# Mutating a minibinder against a methyltransferase DNA-binding domain

The target is the 6-O-methylguanine DNA methyltransferase, DNA binding domain protein, from Neisseriaceae.

Target sequence: MHPKNHHLAYEILSAVSEIPFGKVATYGQIARLIGRDKNARLVGSVLRHAADYGNYPCHRVVNAAGRLVPGWAAQADLLRDEGVELKDETHICLKRYQWDC

Starting binder: SILERVERVSEYMEELVEKVPAALKKELQEILEEHQSLLERFKAALAKGGREGKAEAAQLQQQLAFATDDLAQSVEEAVPGEYEEEIEALLQ

Predicted starting complex, target first:
Amino acid sequence: MHPKNHHLAYEILSAVSEIPFGKVATYGQIARLIGRDKNARLVGSVLRHAADYGNYPCHRVVNAAGRLVPGWAAQADLLRDEGVELKDETHICLKRYQWDC
Amino acid sequence: SILERVERVSEYMEELVEKVPAALKKELQEILEEHQSLLERFKAALAKGGREGKAEAAQLQQQLAFATDDLAQSVEEAVPGEYEEEIEALLQ
Repeated sequence: MHPKNHHLAYEILSAVSEIPFGKVATYGQIARLIGRDKNARLVGSVLRHAADYGNYPCHRVVNAAGRLVPGWAAQADLLRDEGVELKDETHICLKRYQWDC
Repeated sequence: SILERVERVSEYMEELVEKVPAALKKELQEILEEHQSLLERFKAALAKGGREGKAEAAQLQQQLAFATDDLAQSVEEAVPGEYEEEIEALLQ
């Protein structure tokens, strides 16, 4: 990604900030919302640097199986604080919690 | 310890970057170098301690986790199924 493409990062982070409290979105869902359907990995890359742009609800983004980010211990607690029940230690139920947008 | 886990992840990332086809090495090396830089900052935040050090460490742990996941996804996307054991080791 070109270093001057901050506009794209803000588009992604704007979409992430629209995920409602107590809901989640997948990386692919965010990519589709900004017109980049085949670039779900781009979303993850932008979320890695989200702190450079502000405070964003990155914990609300999961993969296509509903998996949380491995190694991010606080993510599960952040979701539980919003009323999201985990299906197991590493996954949430997308049928219940995925943002209907 | 959490630090020992992150250090082990860094070692697994190095090993995987060495194994992958040459076409992938440049991209993965960039992610690895970022992870290594974050790890140095993570160690510094842990050594600082207190509320400030703990807050910094938590933010860095988030960034380290996303970088690890990004590397694993990049490999799986480029060469599906070829490095399942290595990816499992990264993601524990």

Every structure and outcome here is a computer prediction, not a laboratory measurement.

## 1. A65V/E77Y

Problem: The starting binder is the incumbent, the design to beat. How does A65V/E77Y, on its helix 3, compare?

Solution: It comes out far behind in the prediction. In the incumbent, A65 rests against target G71 and W72, and E77 forms a salt bridge with target R41. Branched valine may crowd that target loop, and tyrosine gives up the negative charge. The mutant cannot be placed reliably, so both explanations are inferences.

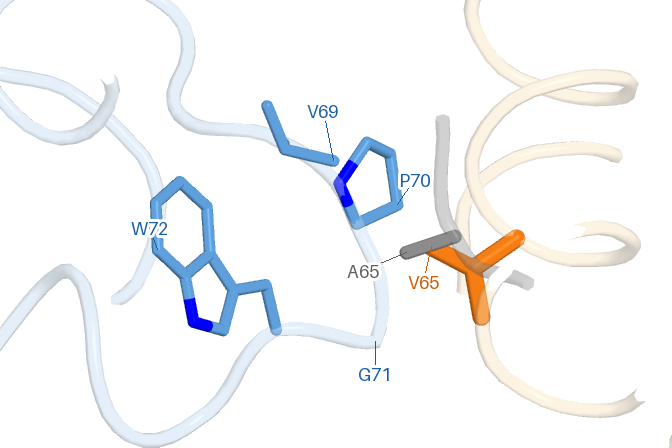
A65V beside target G71 and W72, with the old side chain gray, the new one orange and target residues blue. Dashes in these pictures mark polar contacts in a single prediction; the text follows the consensus of the predictions, so the two can differ.

## 2. E34D/L91M

Problem: What follows from E34D/L91M, which shortens an acid on helix 2 and puts methionine on helix 4?

Solution: Predicted affinity increases, and this mutant becomes the incumbent. Binder D34 loses glutamate's packing against target R48 but keeps the salt bridge to it and the hydrogen bond to target H49. Binder M91 meets target P70 as leucine does. Binder Q63 gains a hydrogen bond to the backbone of target R48, a possible source of the benefit that cannot be assigned to either mutation.

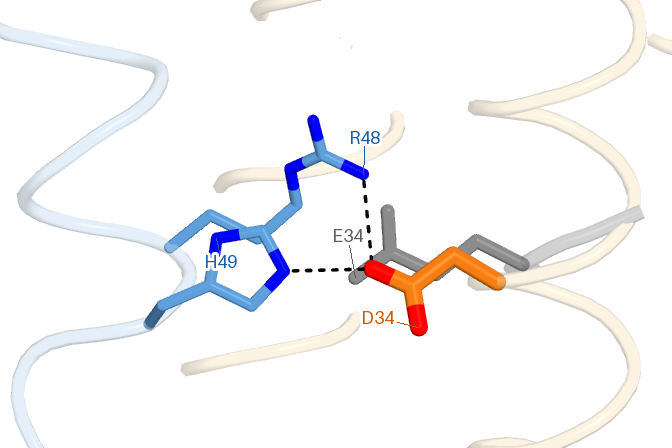
E34D with target R48 and H49.

## 3. F66R/A67Q

Problem: How does helix 3 fare with the polar pair F66R/A67Q?

Solution: The pair is computed to be strongly unfavorable. Binder F66 normally nestles among target Y27, L47, R48, C58, V69 and W72, with binder A67 against target R48. No trustworthy complex emerges, but arginine would plausibly bring a charge into a largely nonpolar pocket, next to another arginine.

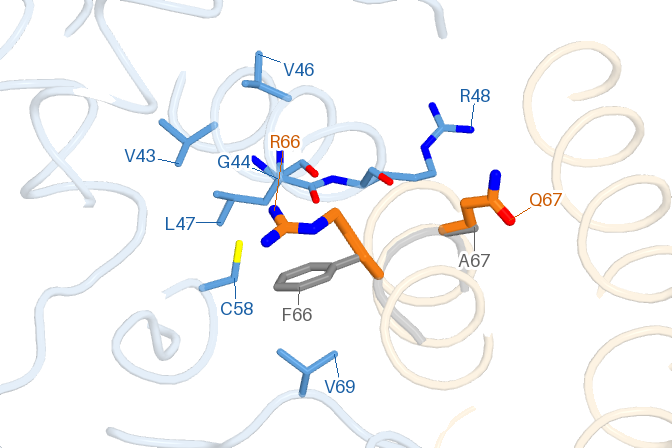
F66R/A67Q laid onto the earlier design's pose, near target L47, R48, C58 and V69.

## 4. L71F/M91L

Problem: L71F/M91L adds a ring to helix 3 and restores leucine on helix 4. What is the effect?

Solution: It is predicted to boost binding, so the incumbent now carries E34D/L71F. Binder residue 71 has no consistent target contact before or after, and residue 91 stays against target P70. Packing against target R41 passes from binder S74 to E77. The ring might adjust how the binder's helices sit together, but the contacts offer no clear explanation.

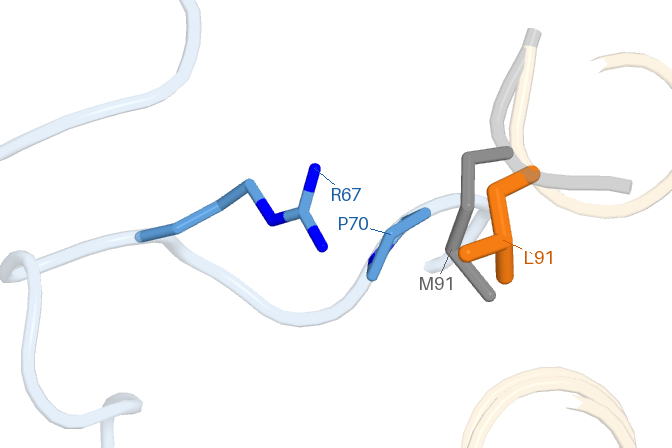
M91L near target R67 and P70.

## 5. E27D/D70T/Q73E

Problem: What happens when E27D/D70T/Q73E rearranges the acids on helices 2 and 3?

Solution: Predicted affinity decreases sharply. Binder E27 pairs with target R41, which the shorter D27 only grazes. Binder D70 bridges to target R41 and R48, whereas T70 just leans on target G44. Binder Q73 lies against target R41, but E73 merely brushes target N63 and A64. The lost charge pairing is the likely cost.

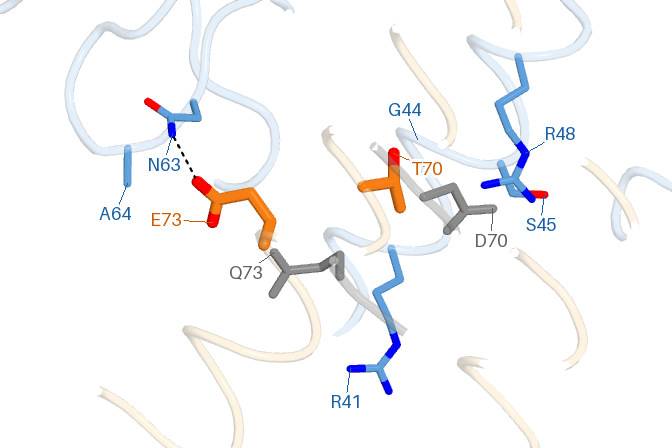
D70T/Q73E with target R41, G44, R48, N63 and A64.

## 6. E27R/A65L

Problem: E27R/A65L reverses a charge on helix 2 and enlarges a side chain on helix 3. Where does it rank?

Solution: It is far inferior by the score. Binder R27 puts a positive charge beside target R41 in place of a salt bridge, and binder Q73 and E77 stop packing against that arginine. Binder L65 still contacts target G71 and W72. Repulsion is a reasonable explanation, although leucine's bulk may contribute.

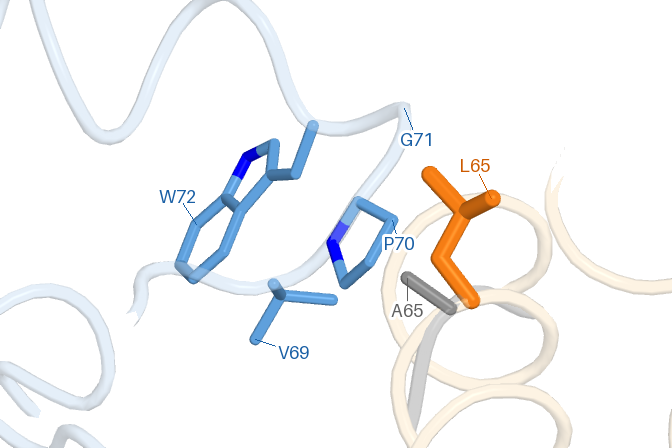
A65L beside target V69, P70, G71 and W72.

## 7. K25R/I31L/F66I

Problem: Each mutation in K25R/I31L/F66I, on helices 2 and 3, preserves charge or hydrophobicity. How does the mutant do?

Solution: It falls far behind in the prediction. Little changes at binder position 25, which lacks a regular partner, or 31, which skims target R48. Binder I66 keeps target L47, R48 and V69 but misses Y27, C58 and W72, suggesting that it underfills the pocket. Binder D70 also loses its salt bridge to target R41.

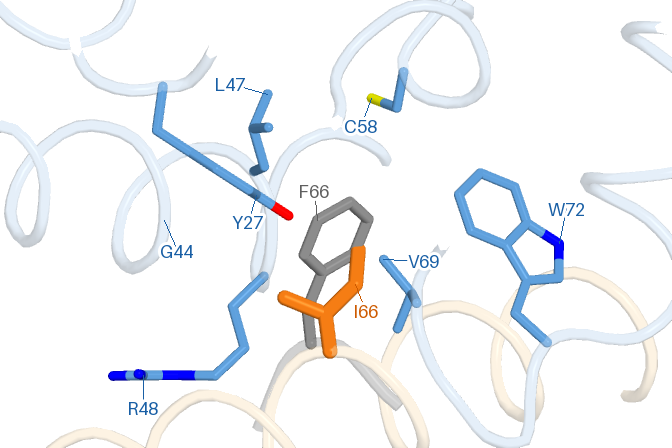
F66I among target Y27, L47, R48, C58, V69 and W72.

## 8. E27R/F66H

Problem: What does E27R/F66H do, with arginine on helix 2 and a different ring on helix 3?

Solution: It is predicted to diminish binding greatly, and the binder's placement becomes uncertain. Histidine is smaller and more polar than phenylalanine, so it probably suits target L47, V69 and W72 less well. Binder R27 also cannot keep the salt bridge to target R41, and the two costs cannot be separated.

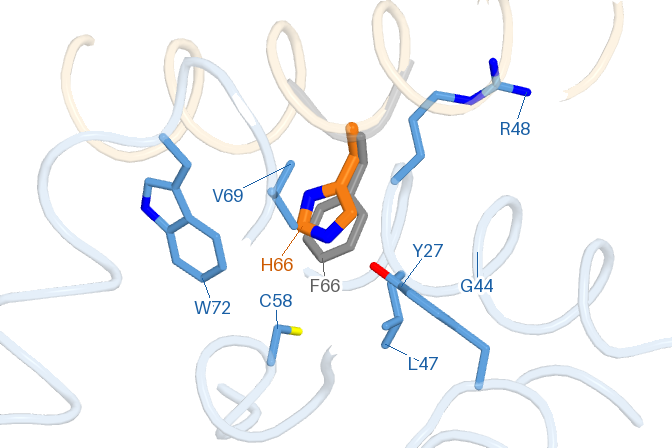
F66H with target Y27, L47, V69 and W72.

## 9. Q61F/A67D/D70R

Problem: Q61F/A67D/D70R introduces a ring, an acid and a base along helix 3. Which way does the prediction move?

Solution: Predicted affinity decreases steeply, with no dependable structure of the complex. In the incumbent, Q61 lightly touches the target from G71 to A74, A67 abuts target R48, and D70 pairs with target R41 and R48. Binder R70 would be expected to repel both arginines, and D67 may fit poorly in alanine's space.

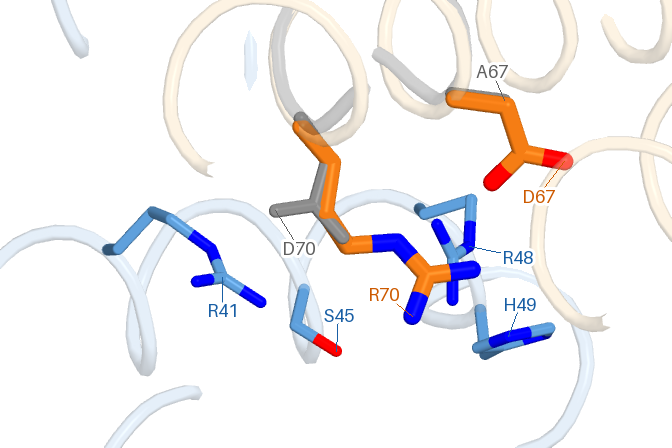
A67D/D70R laid onto the earlier design's pose, near target R41, S45, R48 and H49.

## 10. E27Q/D69N

Problem: What comes of E27Q/D69N, which turns acids on helices 2 and 3 into amides?

Solution: The change is computed to be unfavorable. Binder Q27 keeps only a glancing contact with target R41, while position 69 touches target Y27 and P70 lightly either way. Since the shapes are similar, lost charge is the likely cause, and a new hydrogen bond from binder S74 to target R41 apparently does not compensate.

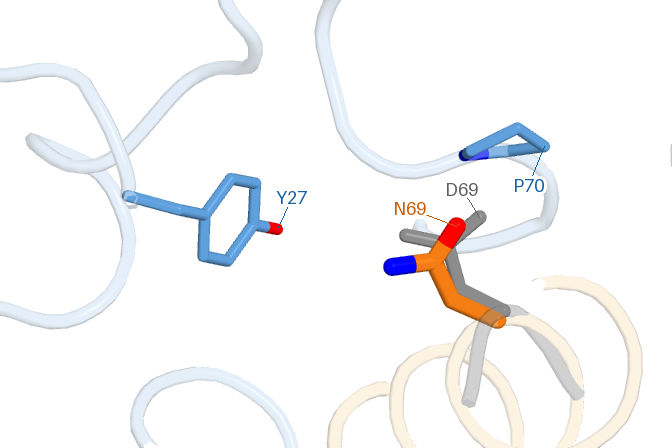
D69N near target Y27 and P70.

## 11. F66I/A67L/E77S

Problem: How does F66I/A67L/E77S, all on helix 3, compare with the incumbent?

Solution: By the score it is much inferior, and its binding geometry is unresolved. It removes the binder's ring from the pocket, adds bulk where alanine meets target R48, and drops an acid that pairs with target R41. Any of these could matter, and the neighboring leucine does not rescue the combination.

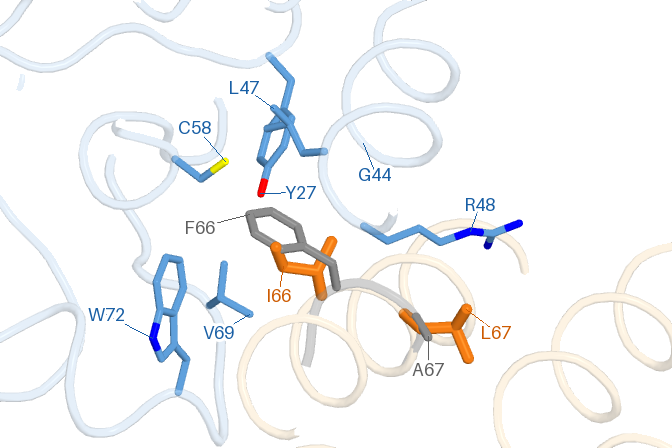
F66I/A67L among target L47, R48, V69 and W72.

## 12. D34E/E77D

Problem: D34E/E77D lengthens an acid on helix 2 and shortens one on helix 3. What results?

Solution: The mutant comes out behind in the prediction. Binder E34 keeps the polar links to target R48 and H49 and adds packing, but binder Q63 loses its hydrogen bond to the target backbone, reversing the gain in mutant 2. Binder D77 scarcely reaches target R41, so that salt bridge disappears. With net charge unchanged, side-chain length appears to matter.

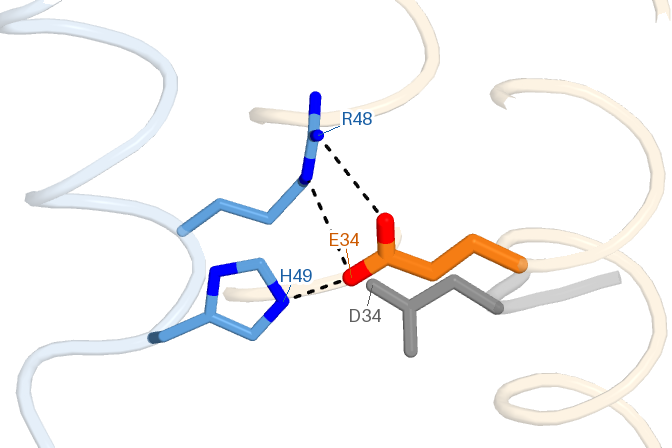
D34E with target R48 and H49.

## 13. Q59L/Q62Y

Problem: What is the effect of Q59L/Q62Y, which makes helix 3 more hydrophobic?

Solution: Predicted affinity decreases by a wide margin. Binder Y62 keeps target W72 and adds C58, but L59 only skims target A51 and N55, where glutamine rests against A51. The binder's own R41 gains a salt bridge to target D52, while binder Q73 and E77 lose their packing against target R41. The binder may be shifting toward one end of the site at the other's expense.

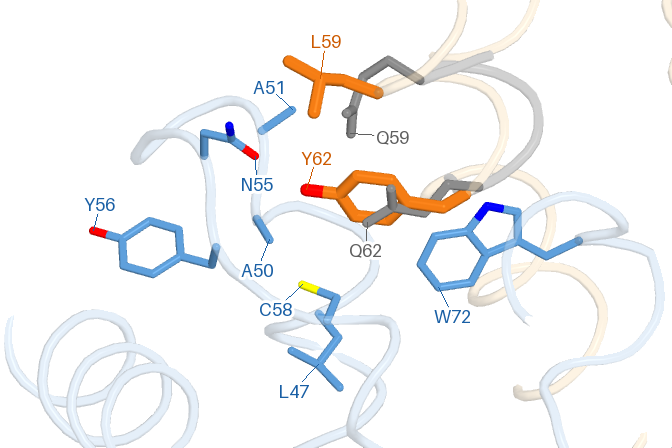
Q59L/Q62Y near target A51, N55, C58 and W72.

## 14. D34H/F66A

Problem: Where does D34H/F66A stand, with histidine on helix 2 and alanine on helix 3?

Solution: It is computed to be highly unfavorable and yields no reliable bound arrangement. Binder A66 would presumably leave most of phenylalanine's pocket empty. Binder H34 also forfeits the salt bridge to target R48, though its share of the loss is unknown.

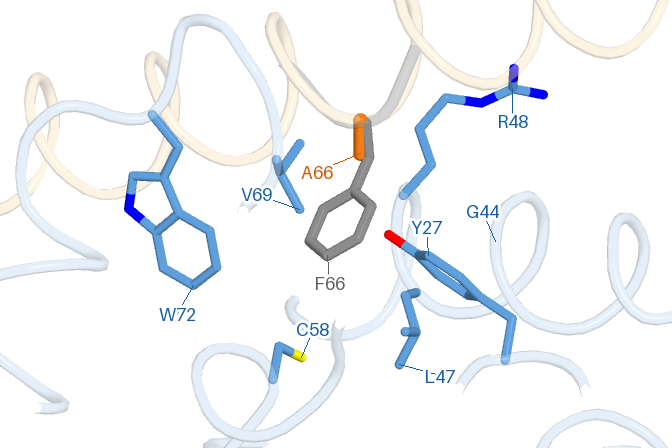
F66A laid onto the earlier design's pose, among target Y27, L47, C58, V69 and W72.

## 15. E27N/I31M/A65V

Problem: How does the binder respond to E27N/I31M/A65V, across helices 2 and 3?

Solution: The mutant trails far behind in the prediction, and its contacts are too uncertain to read. Binder N27 lacks the charge to pair with target R41, while M31 replaces a residue that hardly meets target R48. A65V recurs from mutant 1, hinting that space beside target G71 and W72 is tight, though both mutants also remove an acid.

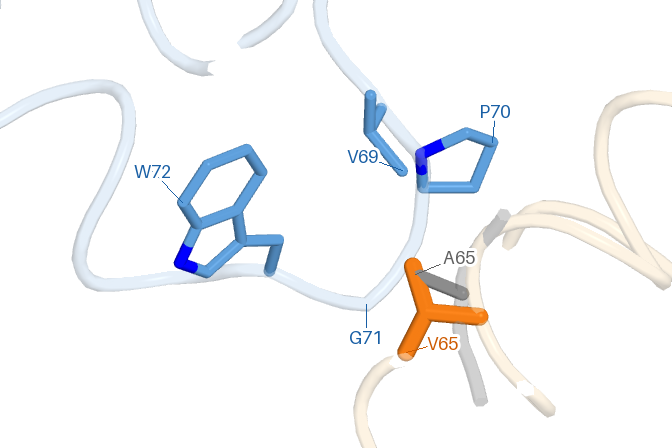
A65V next to target P70, G71 and W72.

## 16. I31L/Q61L/F66I

Problem: What do the aliphatic substitutions I31L/Q61L/F66I, on helices 2 and 3, produce?

Solution: They are predicted to diminish binding severely. Binder L31 still grazes target R48, and L61 loses glutamine's faint contacts. As in mutant 7, binder I66 fails to reach target Y27, C58 and W72, and binder D70 loses its bridge to target R41. Both mutants also contain I31L, but the contacts point more toward F66I.

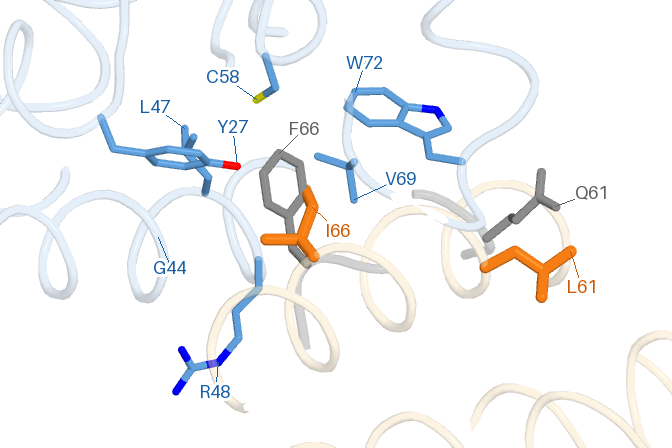
Q61L/F66I with target Y27, L47, C58, V69 and W72.

## 17. V6A/D34F/S74N

Problem: V6A/D34F/S74N trims a side chain on helix 1, swaps an acid for a ring on helix 2 and adds an amide on helix 3. What happens?

Solution: It comes out ahead in the prediction and becomes the incumbent, retaining L71F. Binder F34 trades aspartate's polar links for packing against target R48 and H49, whose flat side-chain groups can suit an aromatic ring. Binder N74 lies against target R41 and hydrogen-bonds to it, where serine only brushes it. Binder position 6 has no lasting target contact either way.

Elsewhere, binder R5, Q61 and Q63 gain packing against target G71, W72 and A51, respectively, while binder D70 loses its bridge to target R41. Broader packing may outweigh the lost charge pairs, but no single mutation can take the credit.

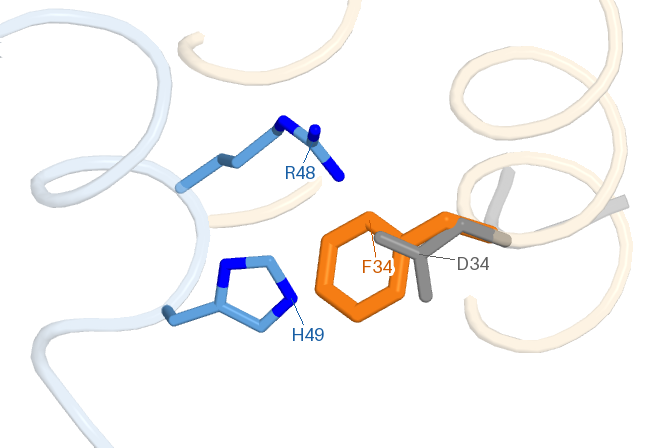
D34F beside target R48 and H49.

## 18. E27D/F34E/Q61L

Problem: How does E27D/F34E/Q61L fare, given that it restores the starting glutamate at binder position 34?

Solution: Predicted affinity decreases greatly. Binder E34 forms a salt bridge with target R48 and a hydrogen bond with H49, but lacks the ring's packing against R48. Binder L61 gives up glutamine's hydrogen bond to the target G71 backbone and its contact with W72, and binder Q63 loses its backbone bond too. These losses probably count for more than E27D, since binder E27 now only grazes target R41 in the incumbent.

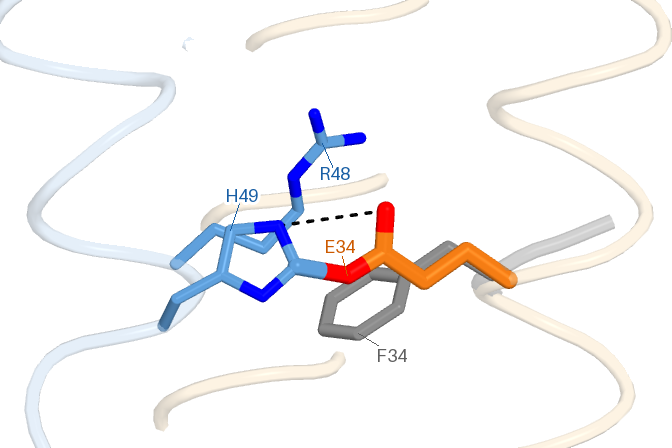
F34E near target R48 and H49.

## 19. F34D/N74R

Problem: What follows from F34D/N74R, placing an acid on helix 2 and a base on helix 3?

Solution: The mutant is inferior by the score. Binder D34 recovers its polar links to target R48 and H49, but R74 replaces a hydrogen bond to target R41 with a nearby like charge. Binder Q61, Q63 and D70 also lose packing. Repulsion and a looser fit may both contribute.

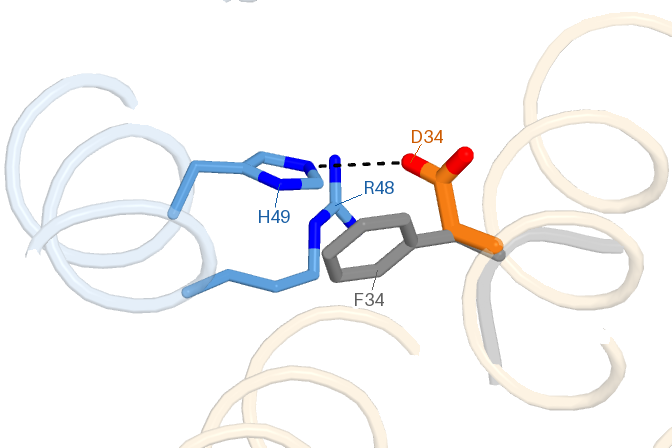
F34D with target R48 and H49.

## What the target wants

The best design is mutant 17, which carries V6A/E34F/L71F/S74N relative to the start. It comes out far ahead of the starting binder, with a confidently predicted interface.

Final binder: SILERAERVSEYMEELVEKVPAALKKELQEILEFHQSLLERFKAALAKGGREGKAEAAQLQQQLAFATDDFAQNVEEAVPGEYEEEIEALLQ

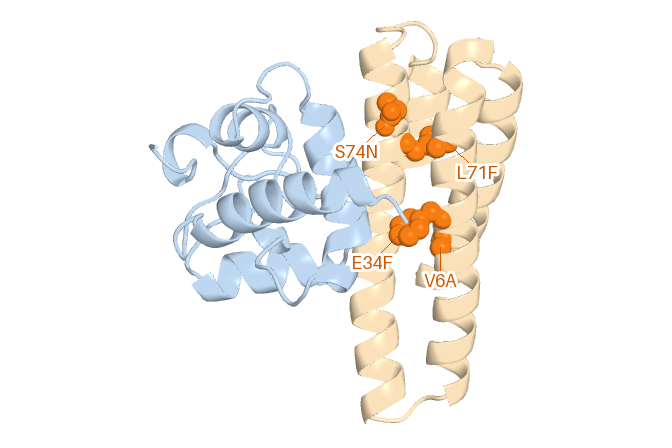
The final complex, with the target pale blue, the binder pale orange and side chains that differ from the start as orange spheres.

Every mutant combines mutations, so preferences at single positions are inferences. The predictions most consistently favor phenylalanine at binder position 66, in the pocket formed by target Y27, L47, R48, C58, V69 and W72. Beside it they favor small alanines at 65 and 67. Glutamines at binder 59, 61, 62 and 63 supply packing, with 61 and 63 also hydrogen-bonding to the target backbone.

Toward target R41 and R48, the predictions favor keeping binder D70 and the long acids E27 and E77, although the final design relies on neutral N74 to engage R41. An acid is not the only partner for arginine: binder F34 against target R48 and H49 features in the best design. Binder D69 links to target Y27 and R67, while binder L91 and R5 rest on target P70 and G71.

The predictions disfavor smaller, aliphatic or polar replacements for binder F66, extra bulk at 65 or 67, hydrophobic replacements for the glutamines at 59, 61 and 62, and positive charge at 27, 70 or 74, facing the target's arginines.